# Shaping a minibinder against a ferritin-like protein

The target is a ferritin-like domain-containing protein from Verrucomicrobiae.

Target sequence: MITNLEQLYFDQLRDLYSAESQLIAALPDLANHVTDPELKRSFQKHMGETRVHRARLQDLFCRHGLNPGGEQCEAVRGLIREARKHVGRARAGHVRDAVLIAVANRIEHYEIAGYGTARAFAECLGYVDDADVLGTSLEEESDADASITRIATGGLFVSGINEAAAIC

Starting binder sequence: GLSKDELLQLMQDYLVLYDRWYAFGPGEAIRHTGEGKRRARRIKRLFNDFVDNLDSSDAELYDAADAFVSAVASDMQ

Computed backbone of the complex, before any changes:
């Protein structure tokens, strides 16, 4: 039962910990389905960040004398399951890459919302060091999302993967 | 020898090790300083450079891995 902001805060951190744990398990397989080299490297770079983000959550729980608890993030579980279903149905190449981008964008925005909410709760509770750590993770998730979006839609002088997928 | 997947995992372990030192260990003393932030950005850049070399020659890949690990070790002293 959640009856105060502190309980809600740690519930949000447990949700994030579960989300990161599930991504650590799923990202290698998803990256192996990527065709475009730049997109594949982006997934591989994010694999490292995801491990760091989970470790930060672990250390925050440790500082509070708490455990991160069991995994219960149903949202990310559903997004990963949807990703695997759509990857299996998509023609390899640019179309599959576009599928992987769409899924990655949804997951990143879930995490951006989660870290943003958790940071705001930490600030309200006076957990200044927690908020600083969560803010760093939030910034990194935002940067990852921006990078994948640029790959999908293209830059100022280059076409993106979505345009390549449409030509097929 | 290590497979590319095993090497990537090892480099990720070093990245986690550095971040724990920086955020929660002795590196916390410099974390909010310009120097501390500059060092953390350099470490992340070197990790990303390693990842960018995963399809390069073994020599290039191991040079990038060594540069990253050496920087981690140096910063944590």
């Amino acid at each position: 039962m959640i009856t105060n902001l502190e309980q809600l805060y740690f519930d949000q951190l447990r949700d994030l910990y579960s989300a990161e744990s599930q991504l650590i398990a799923a990202l290698p397989d998803l990256a192996n389905h990527v065709t475009d080299p730049e997109l594949k490297r982006s997934f591989q770079k994010h694999m490292g960040e995801t491990r760091v983000h989970r470790a930060r959550l672990q250390d925050l729980f440790c500082r509070h004398g708490l455990n991160p608890g069991g995994e219960q993030c149903e949202a990310v579980r559903g997004l990963i399951r949807e990703a695997r279903k759509h990857v299996g149905r998509a023609r390899a190449g640019h179309v599959r890459d576009a599928v992987l981008i769409a899924v990655a964008n949804r997951i990143e925005h879930y995490e951006i919302a989660g870290y943003g909410t958790a940071r705001a709760f930490a600030e309200c509770l006076g957990y200044v060091d927690d908020a600083d750590v969560l803010g760093t993770s939030l910034e990194e998730e935002s940067d990852a999302d921006a990078s994948i979006t640029r790959i999908a839609t293209g830059g100022l002088f280059v076409s993106g993967i979505n345009e390549a997928a449409a030509i097929c | 020898g290590l497979s590319k997947d095993e090497l990537l995992q090892l480099m990720q372990d070093y990245l986690v090790l550095y971040d724990r030192w920086y955020a929660f260990g002795p590196g916390e003393a410099i974390r909010h300083t310009g120097e501390g932030k500059r060092r953390a950005r350099r470490i992340k850049r070197l990790f990303n450079d390693f990842v960018d070399n995963l399809d390069s020659s073994d020599a290039e890949l191991y040079d990038a891995a060594d540069a990253f690990v050496s920087a981690v070790a140096s910063d944590m002293q």

Every structure and every verdict on binding here comes from computation, with no experiment behind it.

## The binder's third and second helices

Does D52->A, in the binder's third helix, reduce binding to the target?

Result: Yes, it reduces predicted binding sharply. The aspartate lies against target R41 and forms salt bridges with R41 and K45. Alanine has no charge to offer them, a likely cause, although the variant cannot be placed reliably enough to read its contacts. The starting sequence remains the working design.

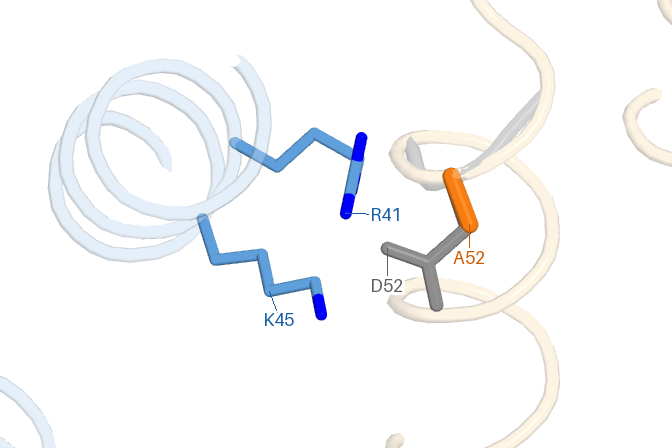
D52->A overlaid on the earlier design's pose near target R41 and K45, with the old side chain gray, the new one orange and target residues blue. The close-ups each come from a single predicted structure, whose polar contacts are dashed; the discussion ignores those that don't recur across predictions.

What's the verdict on N48->D, one turn back along that helix?

Result: Unfavourable, with weaker predicted binding. Both side chains rest against target K45, but the aspartate makes no salt bridge with it. Elsewhere, binder D13 gains a bridge to target R51, while binder F24 loses touch with target R56. The contacts offer no clear cause, and N48 stays.

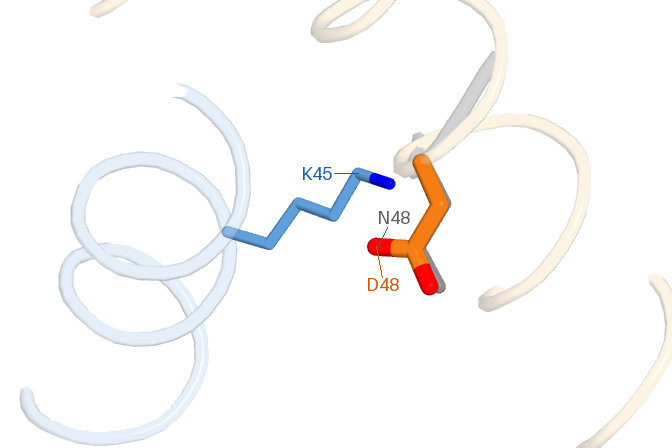
N48->D beside target K45.

Can you assess whether E28->S, in the second helix, damages binding?

Result: It doesn't; predicted binding improves. The glutamate pairs with target R63 but also sits near the negative charge of target D129. Serine makes no lasting contact, which suggests that relieving the repulsion is worth more than the salt bridge. S28 enters the working design.

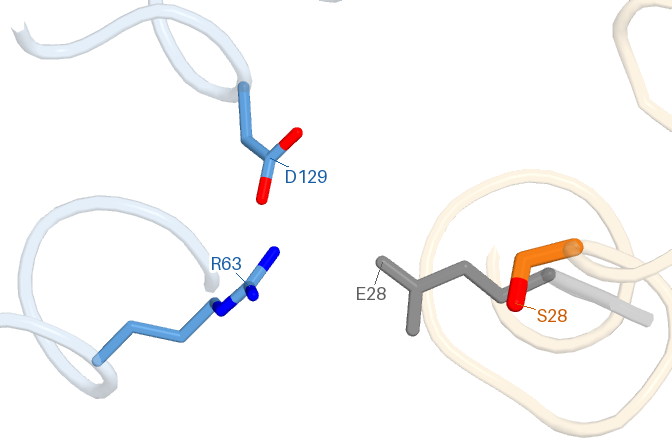
E28->S with target R63 and D129.

## Along the target helix from R41 to R51

Does D52->Y, in the third helix, reduce binding?

Result: Yes, modelled binding falls a long way. Tyrosine still leans on target R41, but the salt bridges to R41 and K45 are gone, as is binder F24's contact with target R56. An aromatic ring seems a poor substitute for charge here, and D52 stays.

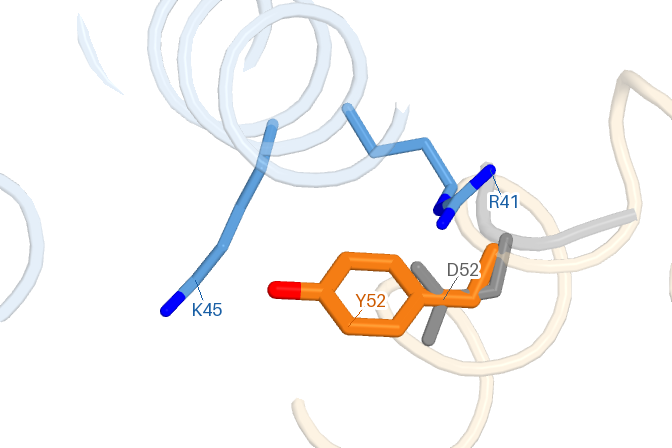
D52->Y with target R41 and K45.

What's the verdict on Q12->M, in the first helix?

Result: Favourable: predicted binding improves. Glutamine lies across target M47, G48 and R51 and hydrogen-bonds to R51. Methionine gives up that bond but covers the same residues. Its flexible, nonpolar chain probably better suits a surface made of methionine, glycine and the carbon stem of arginine. M12 is carried forward.

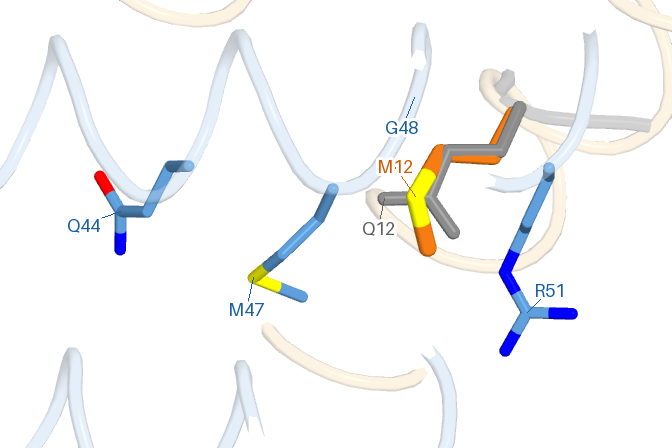
Q12->M among target Q44, M47, G48 and R51.

Would you judge that D52->T, in the third helix, damages binding?

Result: It does; predicted binding suffers badly. Threonine touches target R41 but forms no salt bridge to R41 or K45. Small, aromatic and polar replacements all fare poorly, pointing to the negative charge as what matters. The working design keeps D52.

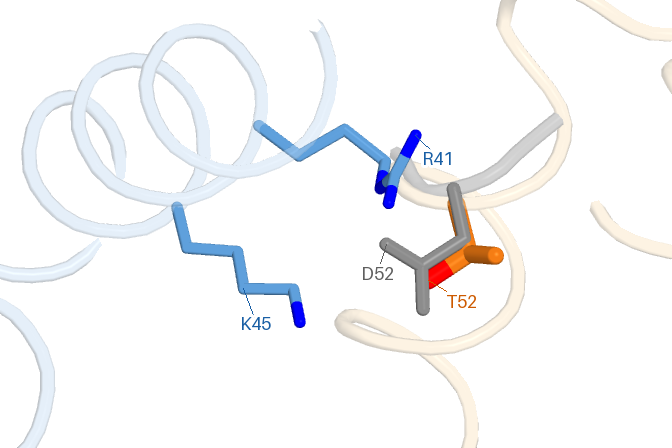
D52->T with target R41 and K45.

## The binder's first helix

Does Q9->F reduce binding to the target?

Result: No, predicted binding holds about level. A hydrogen bond to target R51 gives way to a ring lying against M47 and R51, and other contacts come and go farther along the interface. The gains and losses appear to cancel, so Q9 stays.

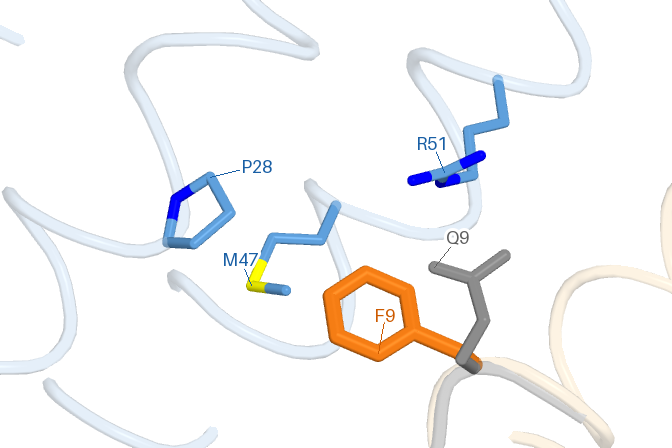
Q9->F with target P28, M47 and R51.

What's the verdict on F24->K, at the far end of this helix?

Result: Unfavourable, with weaker computed binding. Phenylalanine nestles among target R56, D59, L60, R63 and V133. Lysine reaches only D59, forming a salt bridge, and binder R31 loses its bridge to target D132. The new charge pair apparently cannot replace such broad packing, and F24 is retained.

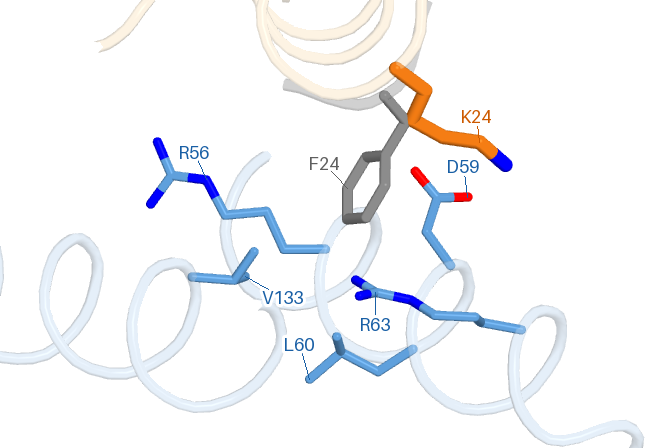
F24->K among target R56, D59, L60, R63 and V133.

Can you assess whether M12->E damages binding?

Result: It does; modelled binding suffers. Glutamate still meets target G48 and R51 and adds a salt bridge to R51, but it loses M47. As with glutamine, a polar link to the arginine seems less useful than nonpolar coverage of this patch. M12 stays.

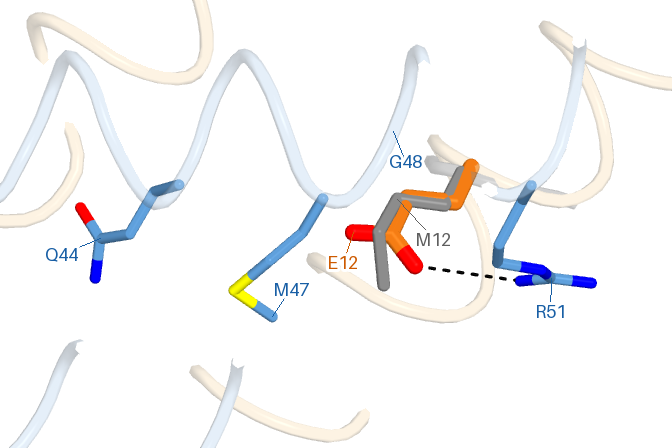
M12->E among target Q44, M47, G48 and R51.

## The third helix and the loop beyond it

Does F47->Y, in the binder's third helix, reduce binding?

Result: No, binding is predicted to hold. Phenylalanine sits against target G48, where the absence of a side chain lets a ring approach the backbone. Tyrosine only grazes Q44, K45 and G48, yet the looser contact has no evident cost. With nothing gained, F47 stays.

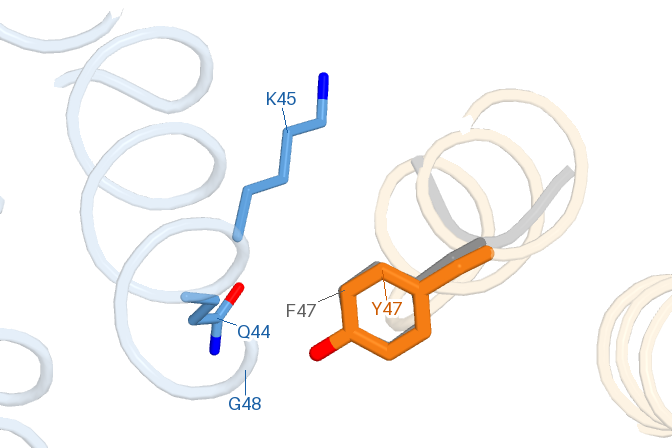
F47->Y near target Q44, K45 and G48.

What's the verdict on L54->R, in the following loop?

Result: Unfavourable, with much weaker predicted binding. Either side chain merely brushes target Q44, so direct contacts do not explain the drop. Binder V51 does lose its contact with Q44. Arginine may disturb the loop or be unwelcome near target R41 and K45, but both ideas are conjecture. L54 is kept.

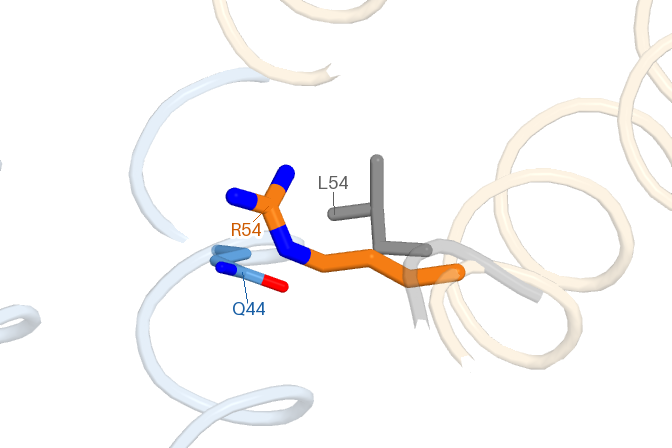
L54->R near target Q44.

## The target surface from G48 to R56 and around V133

Would you judge that A23->F, in the first helix, damages binding?

Result: It doesn't; computed binding improves. Alanine has no persistent contact with the target, whereas phenylalanine reaches R56, V133 and T136. The ring probably fills unused space and extends the patch already covered by binder F24. F23 joins the working design.

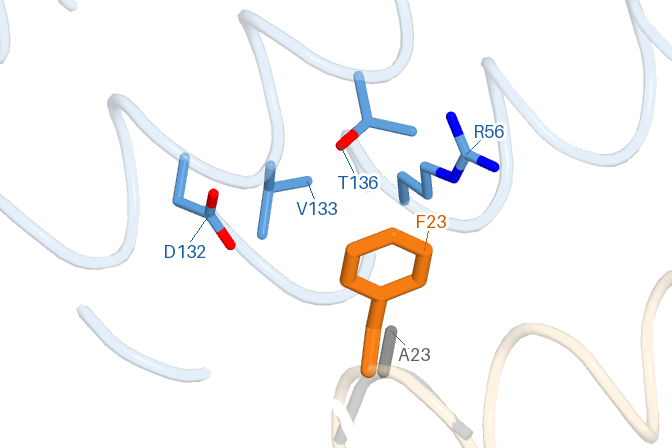
A23->F among target R56, D132, V133 and T136.

Does V16->L, midway along the first helix, reduce binding?

Result: Yes, it reduces predicted binding. Valine fits against target R51 and V52, while leucine keeps only V52. Both are hydrophobic, so the difference is probably shape, with the shorter valine better matched to the space between the helices. V16 stays.

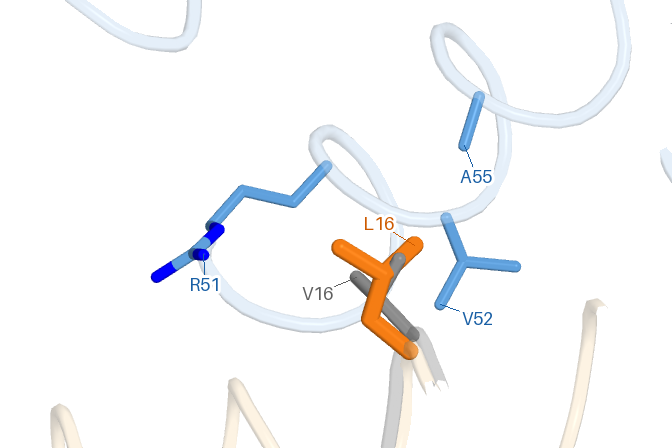
V16->L with target R51, V52 and A55.

What's the verdict on F47->L, in the third helix?

Result: Unfavourable, with far weaker modelled binding. Leucine leaves target G48 and only skims K45. Binder L15 also loses G48, and binder M12 loses target M47 and R51, although new contacts appear at target A55, D59 and D132. The aromatic ring may help seat this whole region, and F47 is retained.

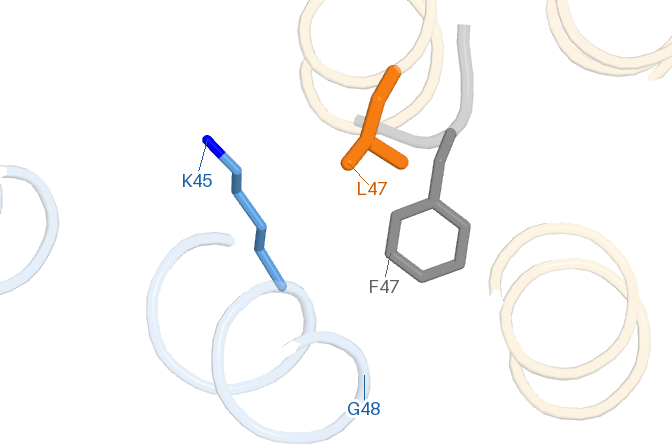
F47->L near target K45 and G48.

Can you assess whether Q9->D, in the first helix, damages binding?

Result: It doesn't; predicted binding is stable. In the current working design, glutamine makes only glancing contact with target R51, and aspartate turns that into a salt bridge. Any benefit may be offset by the cost of shedding water from the charges. Neither this swap nor the earlier ring makes a clear difference, so Q9 stays.

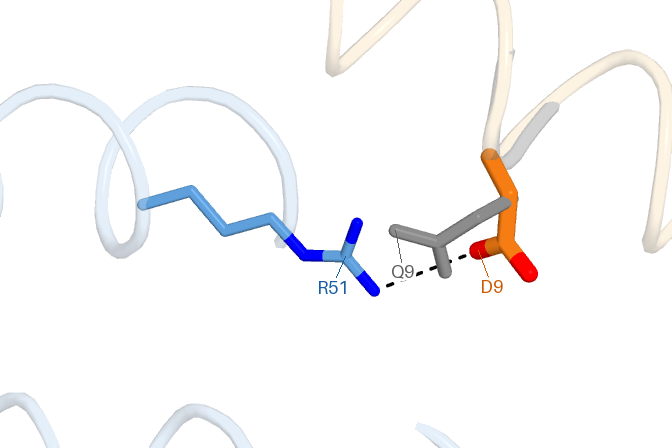
Q9->D beside target R51.

Does V16->R, in the same helix, reduce binding?

Result: Yes, predicted binding drops steeply. Valine's fit against target R51 and V52 gives way to faint contact with V52 and A55. Binder L15 loses target G48 and binder F24 loses target R56, despite gains elsewhere at target D59 and E140. As with leucine, a longer chain seems to fit poorly, and positive charge near R51 may add to the cost. V16 is kept.

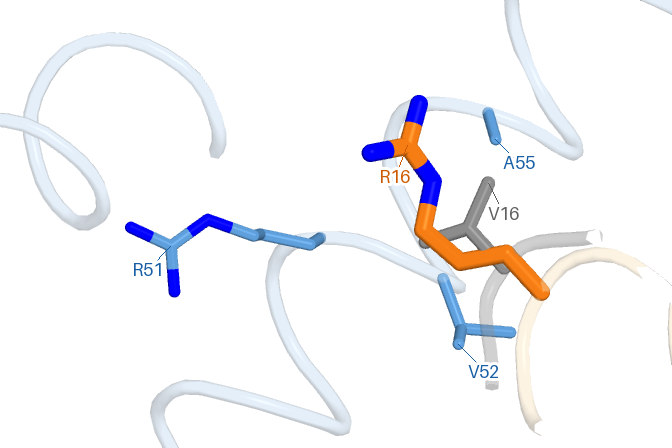
V16->R with target R51, V52 and A55.

## The binder's aromatic side chains

What's the verdict on F47->Y now that the working design carries F23?

Result: Neutral. Predicted binding is essentially unchanged. Tyrosine again trades the close approach to target G48 for light contact with Q44, K45 and G48. Set beside the leucine variant, this suggests that an aromatic ring matters here and a hydroxyl is tolerated. F47 stays.

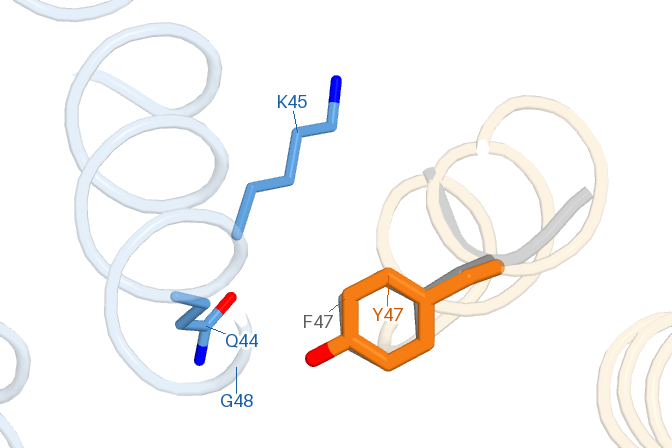
F47->Y with target Q44, K45 and G48.

Would you judge that F24->Y, in the first helix, damages binding?

Result: It does; predicted binding suffers. Tyrosine keeps target D59 and R63 but loses R56, L60 and V133. Like lysine, it brings a polar tip and gives up the hydrophobic contacts, suggesting that this site prefers a wholly nonpolar ring. F24 stays.

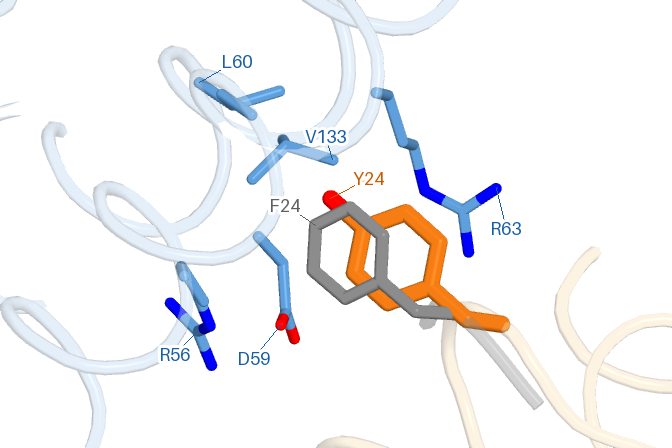
F24->Y among target R56, D59, L60, R63 and V133.

## The whole interface

The best design combines E28->S, Q12->M and A23->F. It is predicted to bind far better than the starting sequence, and its interface is modelled with confidence.

Final binder sequence: GLSKDELLQLMMDYLVLYDRWYFFGPGSAIRHTGEGKRRARRIKRLFNDFVDNLDSSDAELYDAADAFVSAVASDMQ

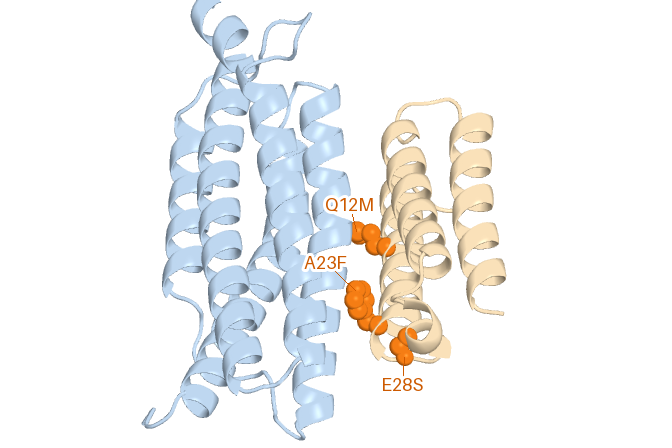
The final complex, with the target pale blue, the binder pale orange and the side chains that differ from the start as orange spheres.

So what does this target want from a binder? The predictions favour a well-fitted nonpolar stripe along the binder's first helix. It starts with a flexible M12 over target M47, G48 and R51 and continues with a compact V16 against target R51 and V52. It ends with the rings of F23 and F24 around target R56 and V133. On the third helix, they favour an aromatic ring at position 47, facing target G48, and a negative charge at position 52. In the final model, binder D52 pairs with target K45 while binder D55 pairs with target R41.

Binder L15 and V51 add packing, and binder D13, D19, R20, R31 and K44 form salt bridges with target R51, R56, D59, D132 and E49, respectively, though no swap tests these positions. Binder position 9 tolerates both a ring and an acid.

The predictions argue against an acid at binder positions 12, 28 or 48, a longer chain at 16, a polar tip at 24, leucine at 47, a neutral residue at 52 and arginine at 54. Overall, they favour keeping the acid that faces target R41 and K45, and elsewhere choosing close nonpolar packing over an extra salt bridge.